The target is a HicB-like antitoxin of toxin-antitoxin system domain-containing protein from Chloroflexota.

Target sequence: MTTLIAVYNSQGCVGRCDARCYEAVTPICTCICGGRNHGAGRDKSIENTRELAQQWIAAYTQEHQLGKVSTEIHEECQQPTLWSSVT

Starting minibinder: MKIYSFEAGDVDIHILHGENNHFVMLESETKFGPYAFEIKITKEGSRYRIEWKPLDDVEDLSEEERRELEREFRRLFEKYKDEILRRIQ

All structures here are computed rather than measured, as is every judgment that a mutation strengthens, weakens or preserves binding.

Problem. The binder's F23, on strand 3, rests against target loop residues S10, Q11 and G12. Does the F23→S candidate bind more tightly than the starting design, our first running best?

Solution. No, it is predicted to bind far less tightly, and no reliable pose emerges. Serine probably cannot replace the ring's broad cover of this loop.

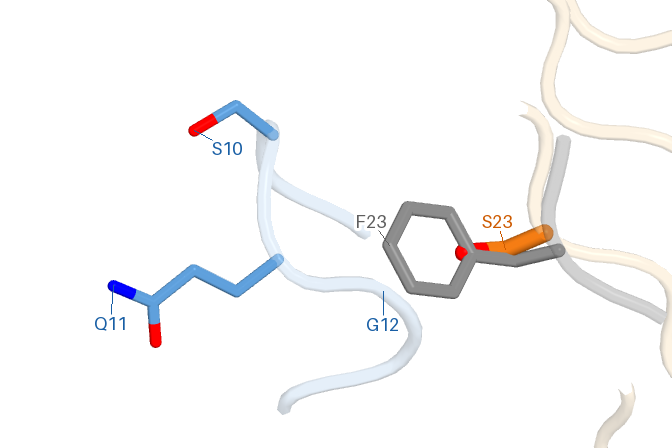
F23→S beside target S10, Q11 and G12, with the old side chain gray, the new one orange and target residues blue. The close-ups each come from a single predicted structure, whose polar contacts are dashed; the text follows the consensus of the predictions, so the two can differ.

Problem. The binder's I3, on strand 1, touches target Y8, S70 and E72, while helical E64 has no lasting contact. Does I3→V with E64→D improve binding, or is it a liability?

Solution. Neither; the pair is predicted to be neutral and is not kept. V3 loses target S70 but holds Y8 and E72, and D64 stays uninvolved. Valine's similar branched, nonpolar shape may suffice.

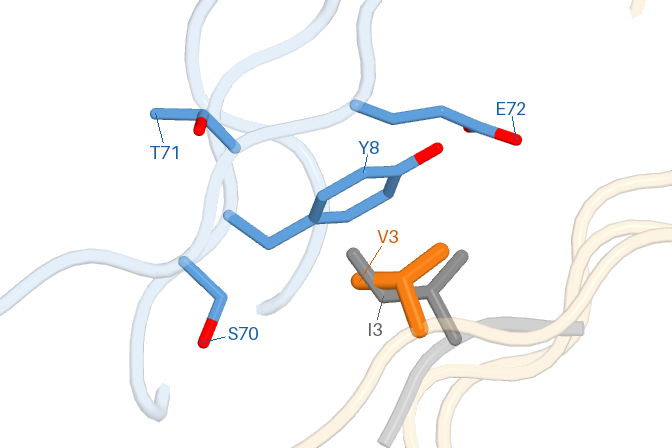
I3→V with target Y8, S70, T71 and E72.

Problem. On binder strand 3, M25 packs against target C13 and R16, and E27 hydrogen-bonds to target T2 and T3, near the like-charged D18. Would M25→F with E27→M be a gain or a loss?

Solution. A large predicted loss, with no trustworthy pose. Methionine cannot reproduce glutamate's hydrogen bonds, and a rigid ring may crowd position 25; either could be responsible.

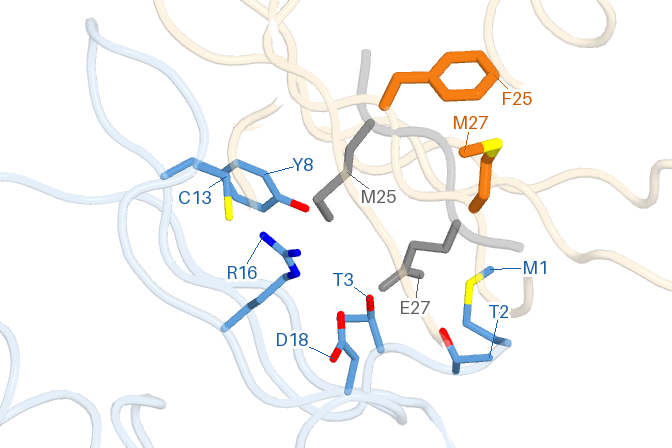
M25→F and E27→M, laid onto the earlier pose, near target T2, T3, C13, R16 and D18.

Problem. Binder I3 lies against target Y8, S70 and E72, and D12, on strand 2, touches target M1 and hydrogen-bonds to T2's backbone. Should we worry about I3→N with D12→N?

Solution. Yes, binding is predicted to worsen greatly, and the pose becomes uncertain. A polar amide may suit the Y8 patch poorly, though losing D12's charge could also matter.

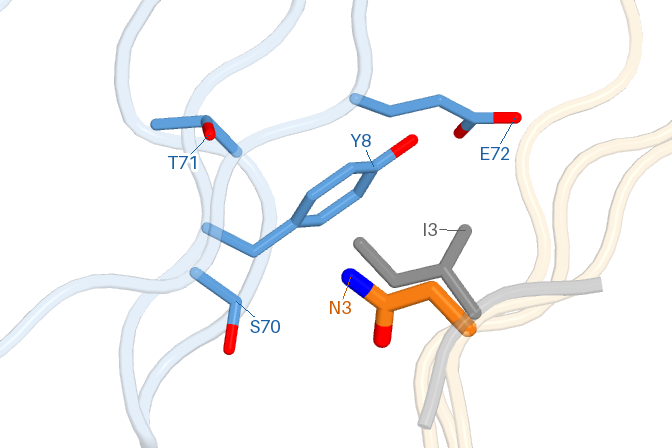
I3→N with target Y8, S70, T71 and E72.

Problem. Return to binder F23, which covers target S10 to G12. Is the F23→K version a better binder than the running best?

Solution. No, it is predicted to be much poorer, without a dependable pose. Lysine is long but flexible and charged, which suggests that size alone cannot replace a flat ring.

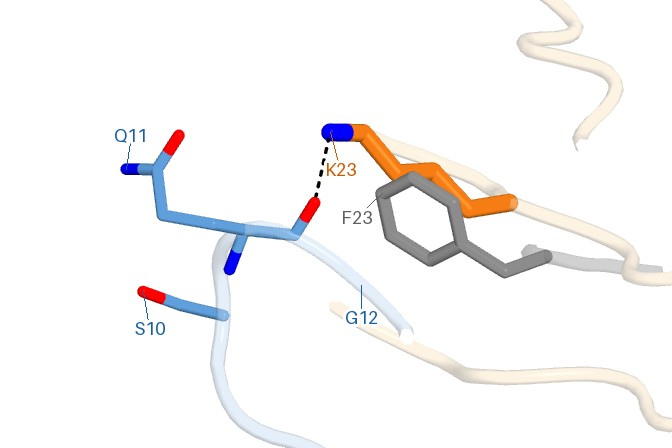
F23→K with target S10, Q11 and G12.

Problem. Binder E38, on strand 4, touches target G12 and hydrogen-bonds to C13's backbone. What is the net effect of E38→S?

Solution. A large net loss in predicted binding, and no convincing placement. Serine can hydrogen-bond, but is probably too short to reach that backbone.

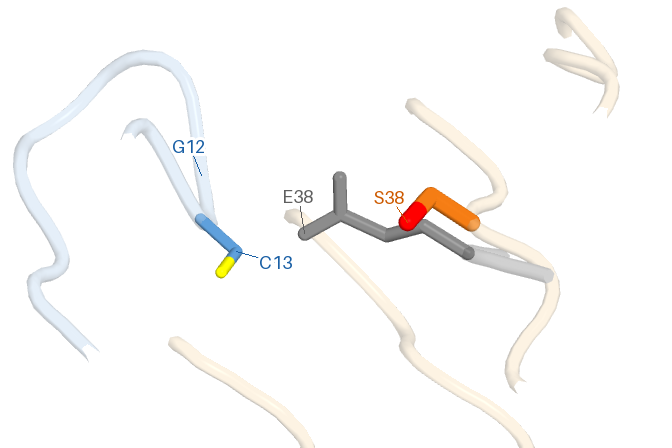
E38→S with target G12 and C13.

Problem. Binder E29, on strand 3, sits near the like-charged target E23, and Y35, on strand 4, leans on target R20. Does the candidate with E29→L and Y35→N bind more tightly?

Solution. No, far less tightly by prediction, with the pose unresolved. Any relief of repulsion may be outweighed by losing the ring against arginine, but the mutations are not separated.

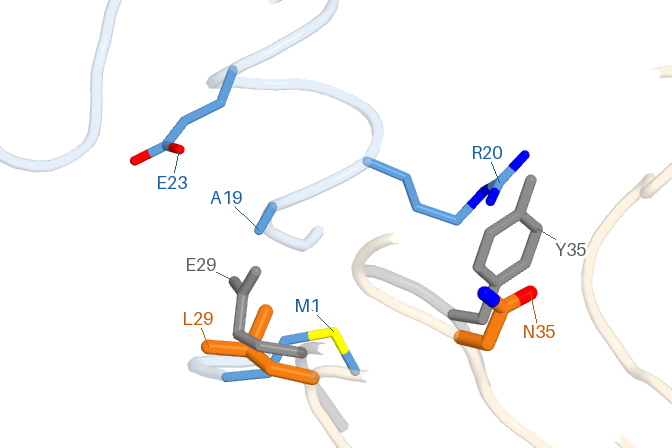
E29→L and Y35→N with target M1, A19, R20 and E23.

Problem. Binder F6, on strand 1, grazes target M1, and F23 covers target S10 to G12. Does F6→V with F23→T help or hinder binding?

Solution. It is a predicted liability, and no firm pose is found. F6→V may contribute, but threonine, like serine and lysine, lacks the ring this loop seems to favor.

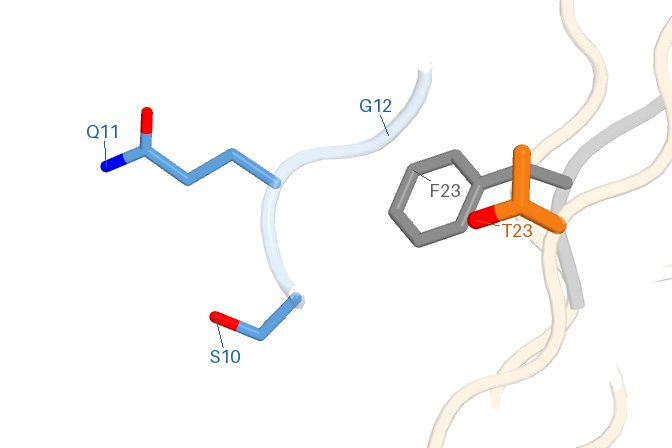
F23→T with target S10, Q11 and G12.

Problem. V58, in a binder loop, has no consistent target contact. Would V58→Y be a gain or a loss?

Solution. A predicted gain, and this becomes the running best. Y58 makes no persistent contact either. Binder M25 picks up target Y8, while E27 loses its hydrogen bond to target T2. These shifts do not clearly explain the gain.

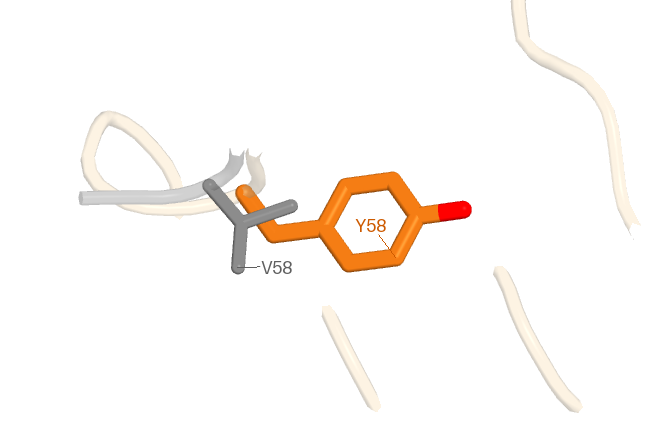
V58→Y, with no target residue close enough to draw.

Problem. The binder's own M1 touches target N9, while its loop residue D60 holds nothing steadily. Is there cause for concern in M1→E with D60→E?

Solution. No, binding should improve according to the prediction, and both are carried forward. E1 only brushes target S70, but E60 forms a salt bridge with target R20, as binder D56 loses one with target R16. Glutamate's extra reach plausibly helps, though neither mutation is tested alone.

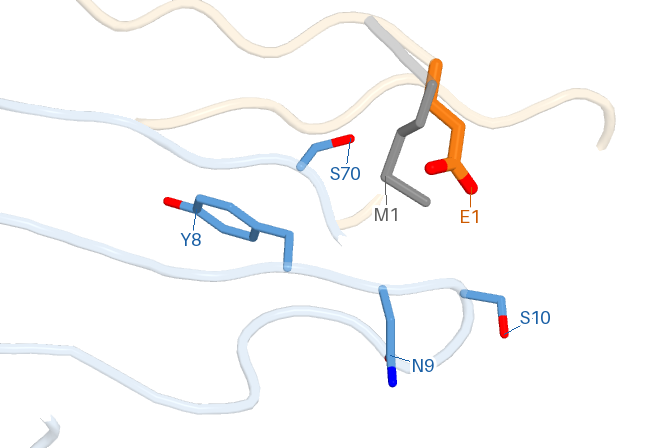
Binder M1→E with target Y8, N9, S10 and S70.

Problem. Binder M25 now packs against target R16. Is the M25→D version the better binder?

Solution. No, it is predicted to be poorer. D25 makes a salt bridge with target R16, but contacts around target M1 rearrange, and binder H14 loses target M1 and T3. The charge pair may not repay the lost nonpolar packing and the cost of shedding water.

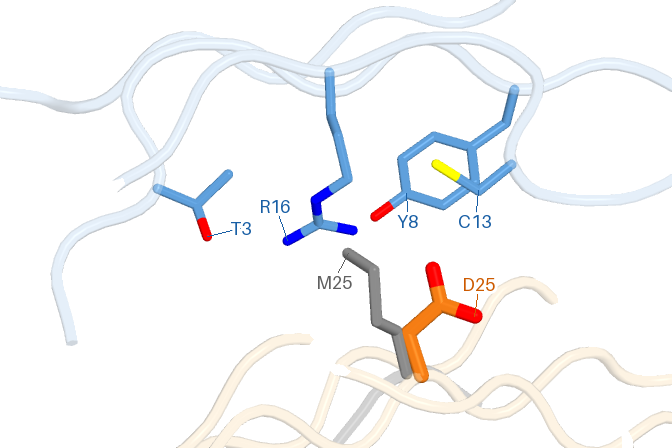
M25→D with target T3, Y8, C13 and R16.

Problem. Binder E7, on strand 1, now only skims target M1. What net effect does E7→N have?

Solution. No net effect is predicted, and the running best stays. N7 has no regular contact, so the old one was probably dispensable.

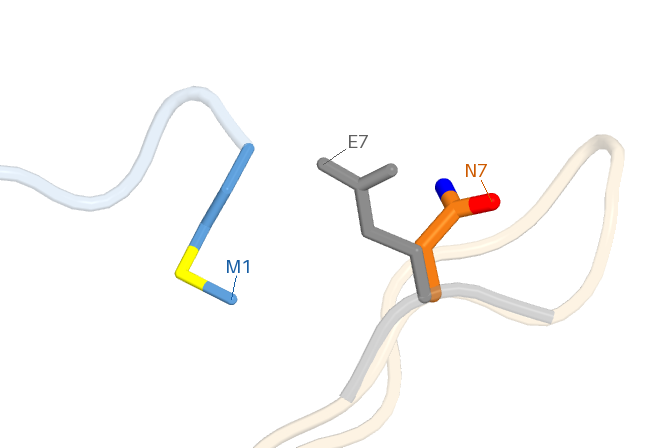
E7→N with target M1.

Problem. On binder strand 2, L16 touches target Y8, and G18 has no stable contact. Does the candidate with L16→F and G18→M bind more tightly?

Solution. Yes, more tightly in the prediction, making it the running best. F16 spreads across target Y8, N9 and S70, and M18 reaches target S10. The larger side chains probably fill unused space, though their shares are unknown.

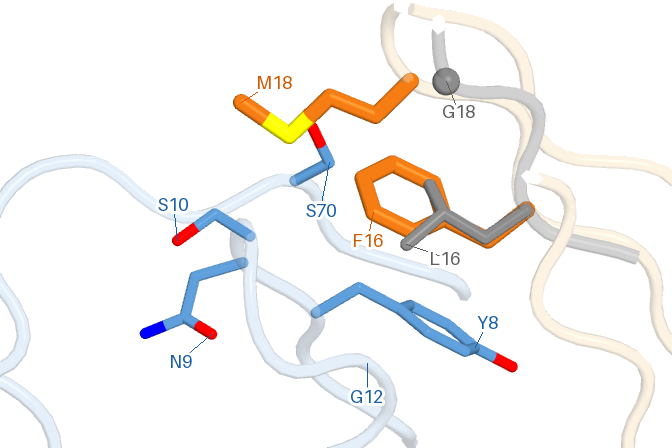
L16→F and G18→M with target Y8, N9, S10, G12 and S70.

Problem. Binder I13, on strand 2, makes no sustained target contact. Is I13→S an improvement or a liability?

Solution. A predicted liability. S13 also stays clear, yet binder S5 and H14 lose target M1, and S5 loses its hydrogen bond to target E72. I13 likely faces the binder's core and steadies the sheet.

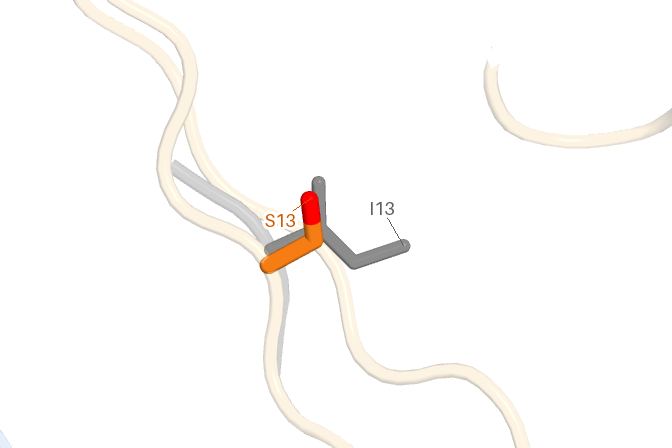
I13→S, with no target residue near enough to show.

Problem. Binder N21, on strand 3, has no steady partner, while loop residue D56 forms a salt bridge with target R20. Would N21→E with D56→T bring a gain or a loss?

Solution. A predicted loss. E21 grazes target S10 and T56 loses the bridge, although binder Y35 and the D57 backbone gain hydrogen bonds to target R20. These may be poor substitutes for the charge pair, or E21 may be at fault.

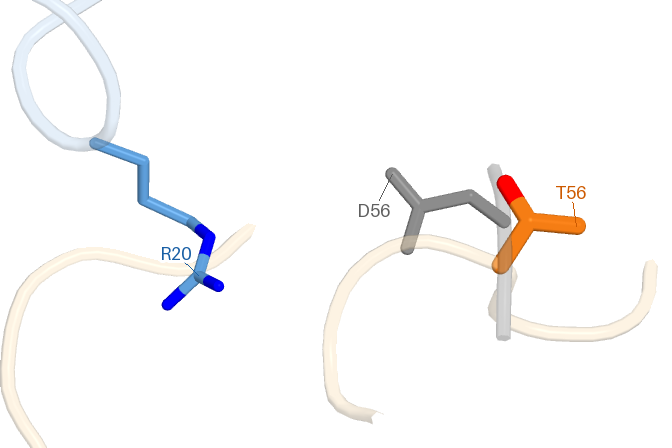
D56→T with target R20.

Problem. Binder D56 pairs with target R20, and helical R66 has no lasting contact. Should D56→T with R66→Q worry us?

Solution. Yes, predicted binding worsens sharply. T56 hydrogen-bonds to target R16 and touches R20, while Q66 remains uninvolved. Other contacts with target R20 appear, but binder S5 and H14 slip off target M1. Both D56→T candidates lose the salt bridge, suggesting that it matters, though neither isolates it.

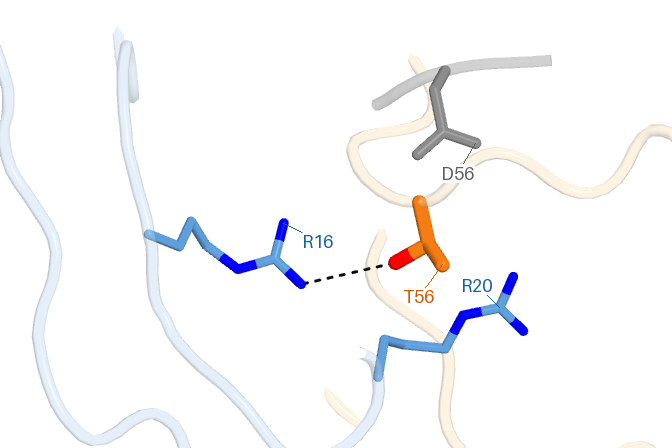
D56→T with target R16 and R20, the old binder laid onto the new pose.

Problem. Binder I3 now contacts target Y8, S70, T71 and E72, and loop residue E19 has no regular contact. Do I3→L and E19→D make a better binder?

Solution. No, a poorer one by prediction. L3 gives up target S70, binder S5 loses target M1, and D19 gains nothing. V3 also lost S70 in a neutral candidate, so leucine's different branching or D19 is a likelier cause.

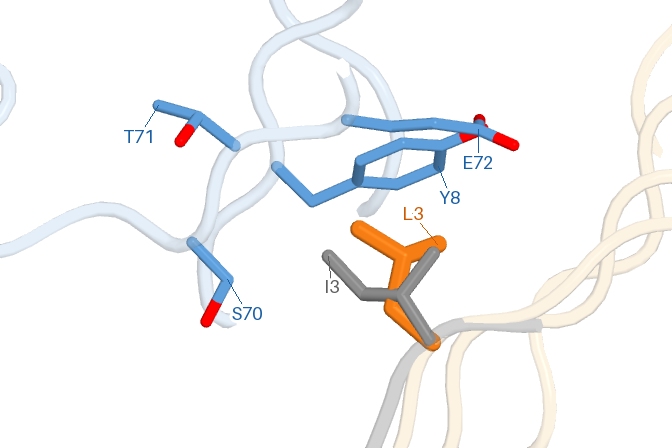
I3→L with target Y8, S70, T71 and E72.

Problem. Neither N21 nor the binder's loop residue S46 touches the target consistently. What is the net effect of N21→E with S46→G?

Solution. A net loss in predicted binding. E21 just brushes target S10, and G46 stays away. The contacts do not explain this result.

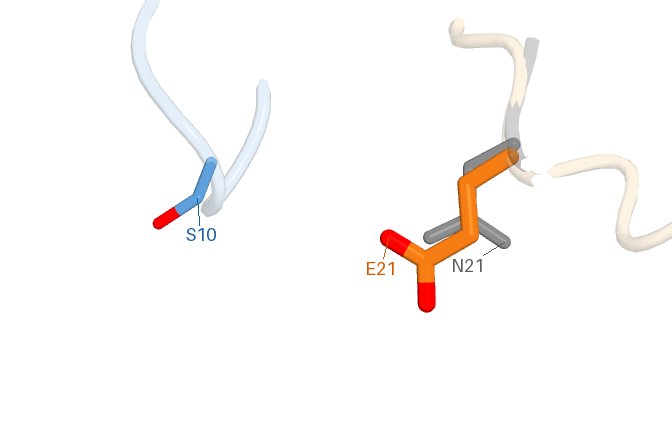
N21→E with target S10.

Problem. Binder I3 lies on target Y8 and S70 to E72, while N21 has no steady partner. Does the candidate with I3→L and N21→E bind more tightly?

Solution. No, it is predicted to bind far less tightly. L3 again misses target S70 and E21 grazes S10, while binder S5 and H14 lose target M1, and H14 also loses T3. Each mutation has appeared in other weaker candidates, so their costs may add.

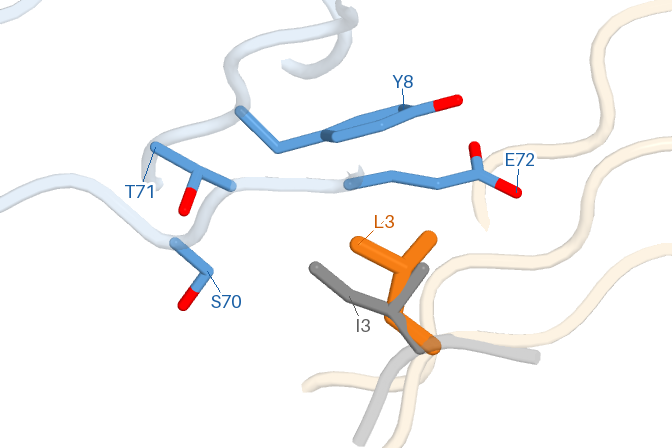
I3→L with target Y8, S70, T71 and E72.

The overall best carries M1→E, L16→F, G18→M, V58→Y and D60→E. It is predicted to bind far better than the starting design, with a confidently modelled interface.

Final sequence: EKIYSFEAGDVDIHIFHMENNHFVMLESETKFGPYAFEIKITKEGSRYRIEWKPLDDYEELSEEERRELEREFRRLFEKYKDEILRRIQ

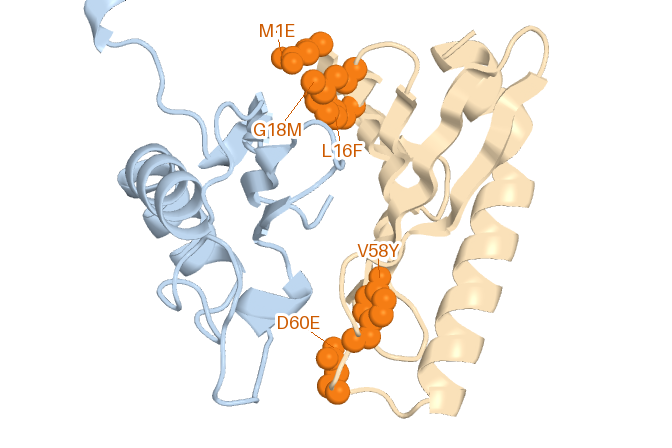
The final complex, with the target pale blue, the binder pale orange and the changed side chains as orange spheres.

The predictions favor broad, largely nonpolar cover of the target's Y8 to G12 stretch: an aromatic ring at binder position 23, isoleucine or perhaps valine at 3, and the bulky F16 and M18 together. They favor keeping methionine at 25 against target R16 and a hydrophobic residue at 13, which probably supports the sheet.

The favored polar contacts are binder E38 to the backbone of target C13, E27 to target T2, T3 and R16, and D12 to target M1. Binder S5 and H14 also hydrogen-bond to target E72, and K53 to the backbone of target Q11, though these positions go unmutated. Around target R20, the best model places the acids D56 and E60 and the rings Y35 and Y58.

The predictions argue against small or charged replacements for binder F23, shortening E38, making I13 polar, and trading M25's packing for a salt bridge. On the weaker evidence of paired mutations, they also disfavor leucine or asparagine at 3, glutamate at 21 and threonine at 56.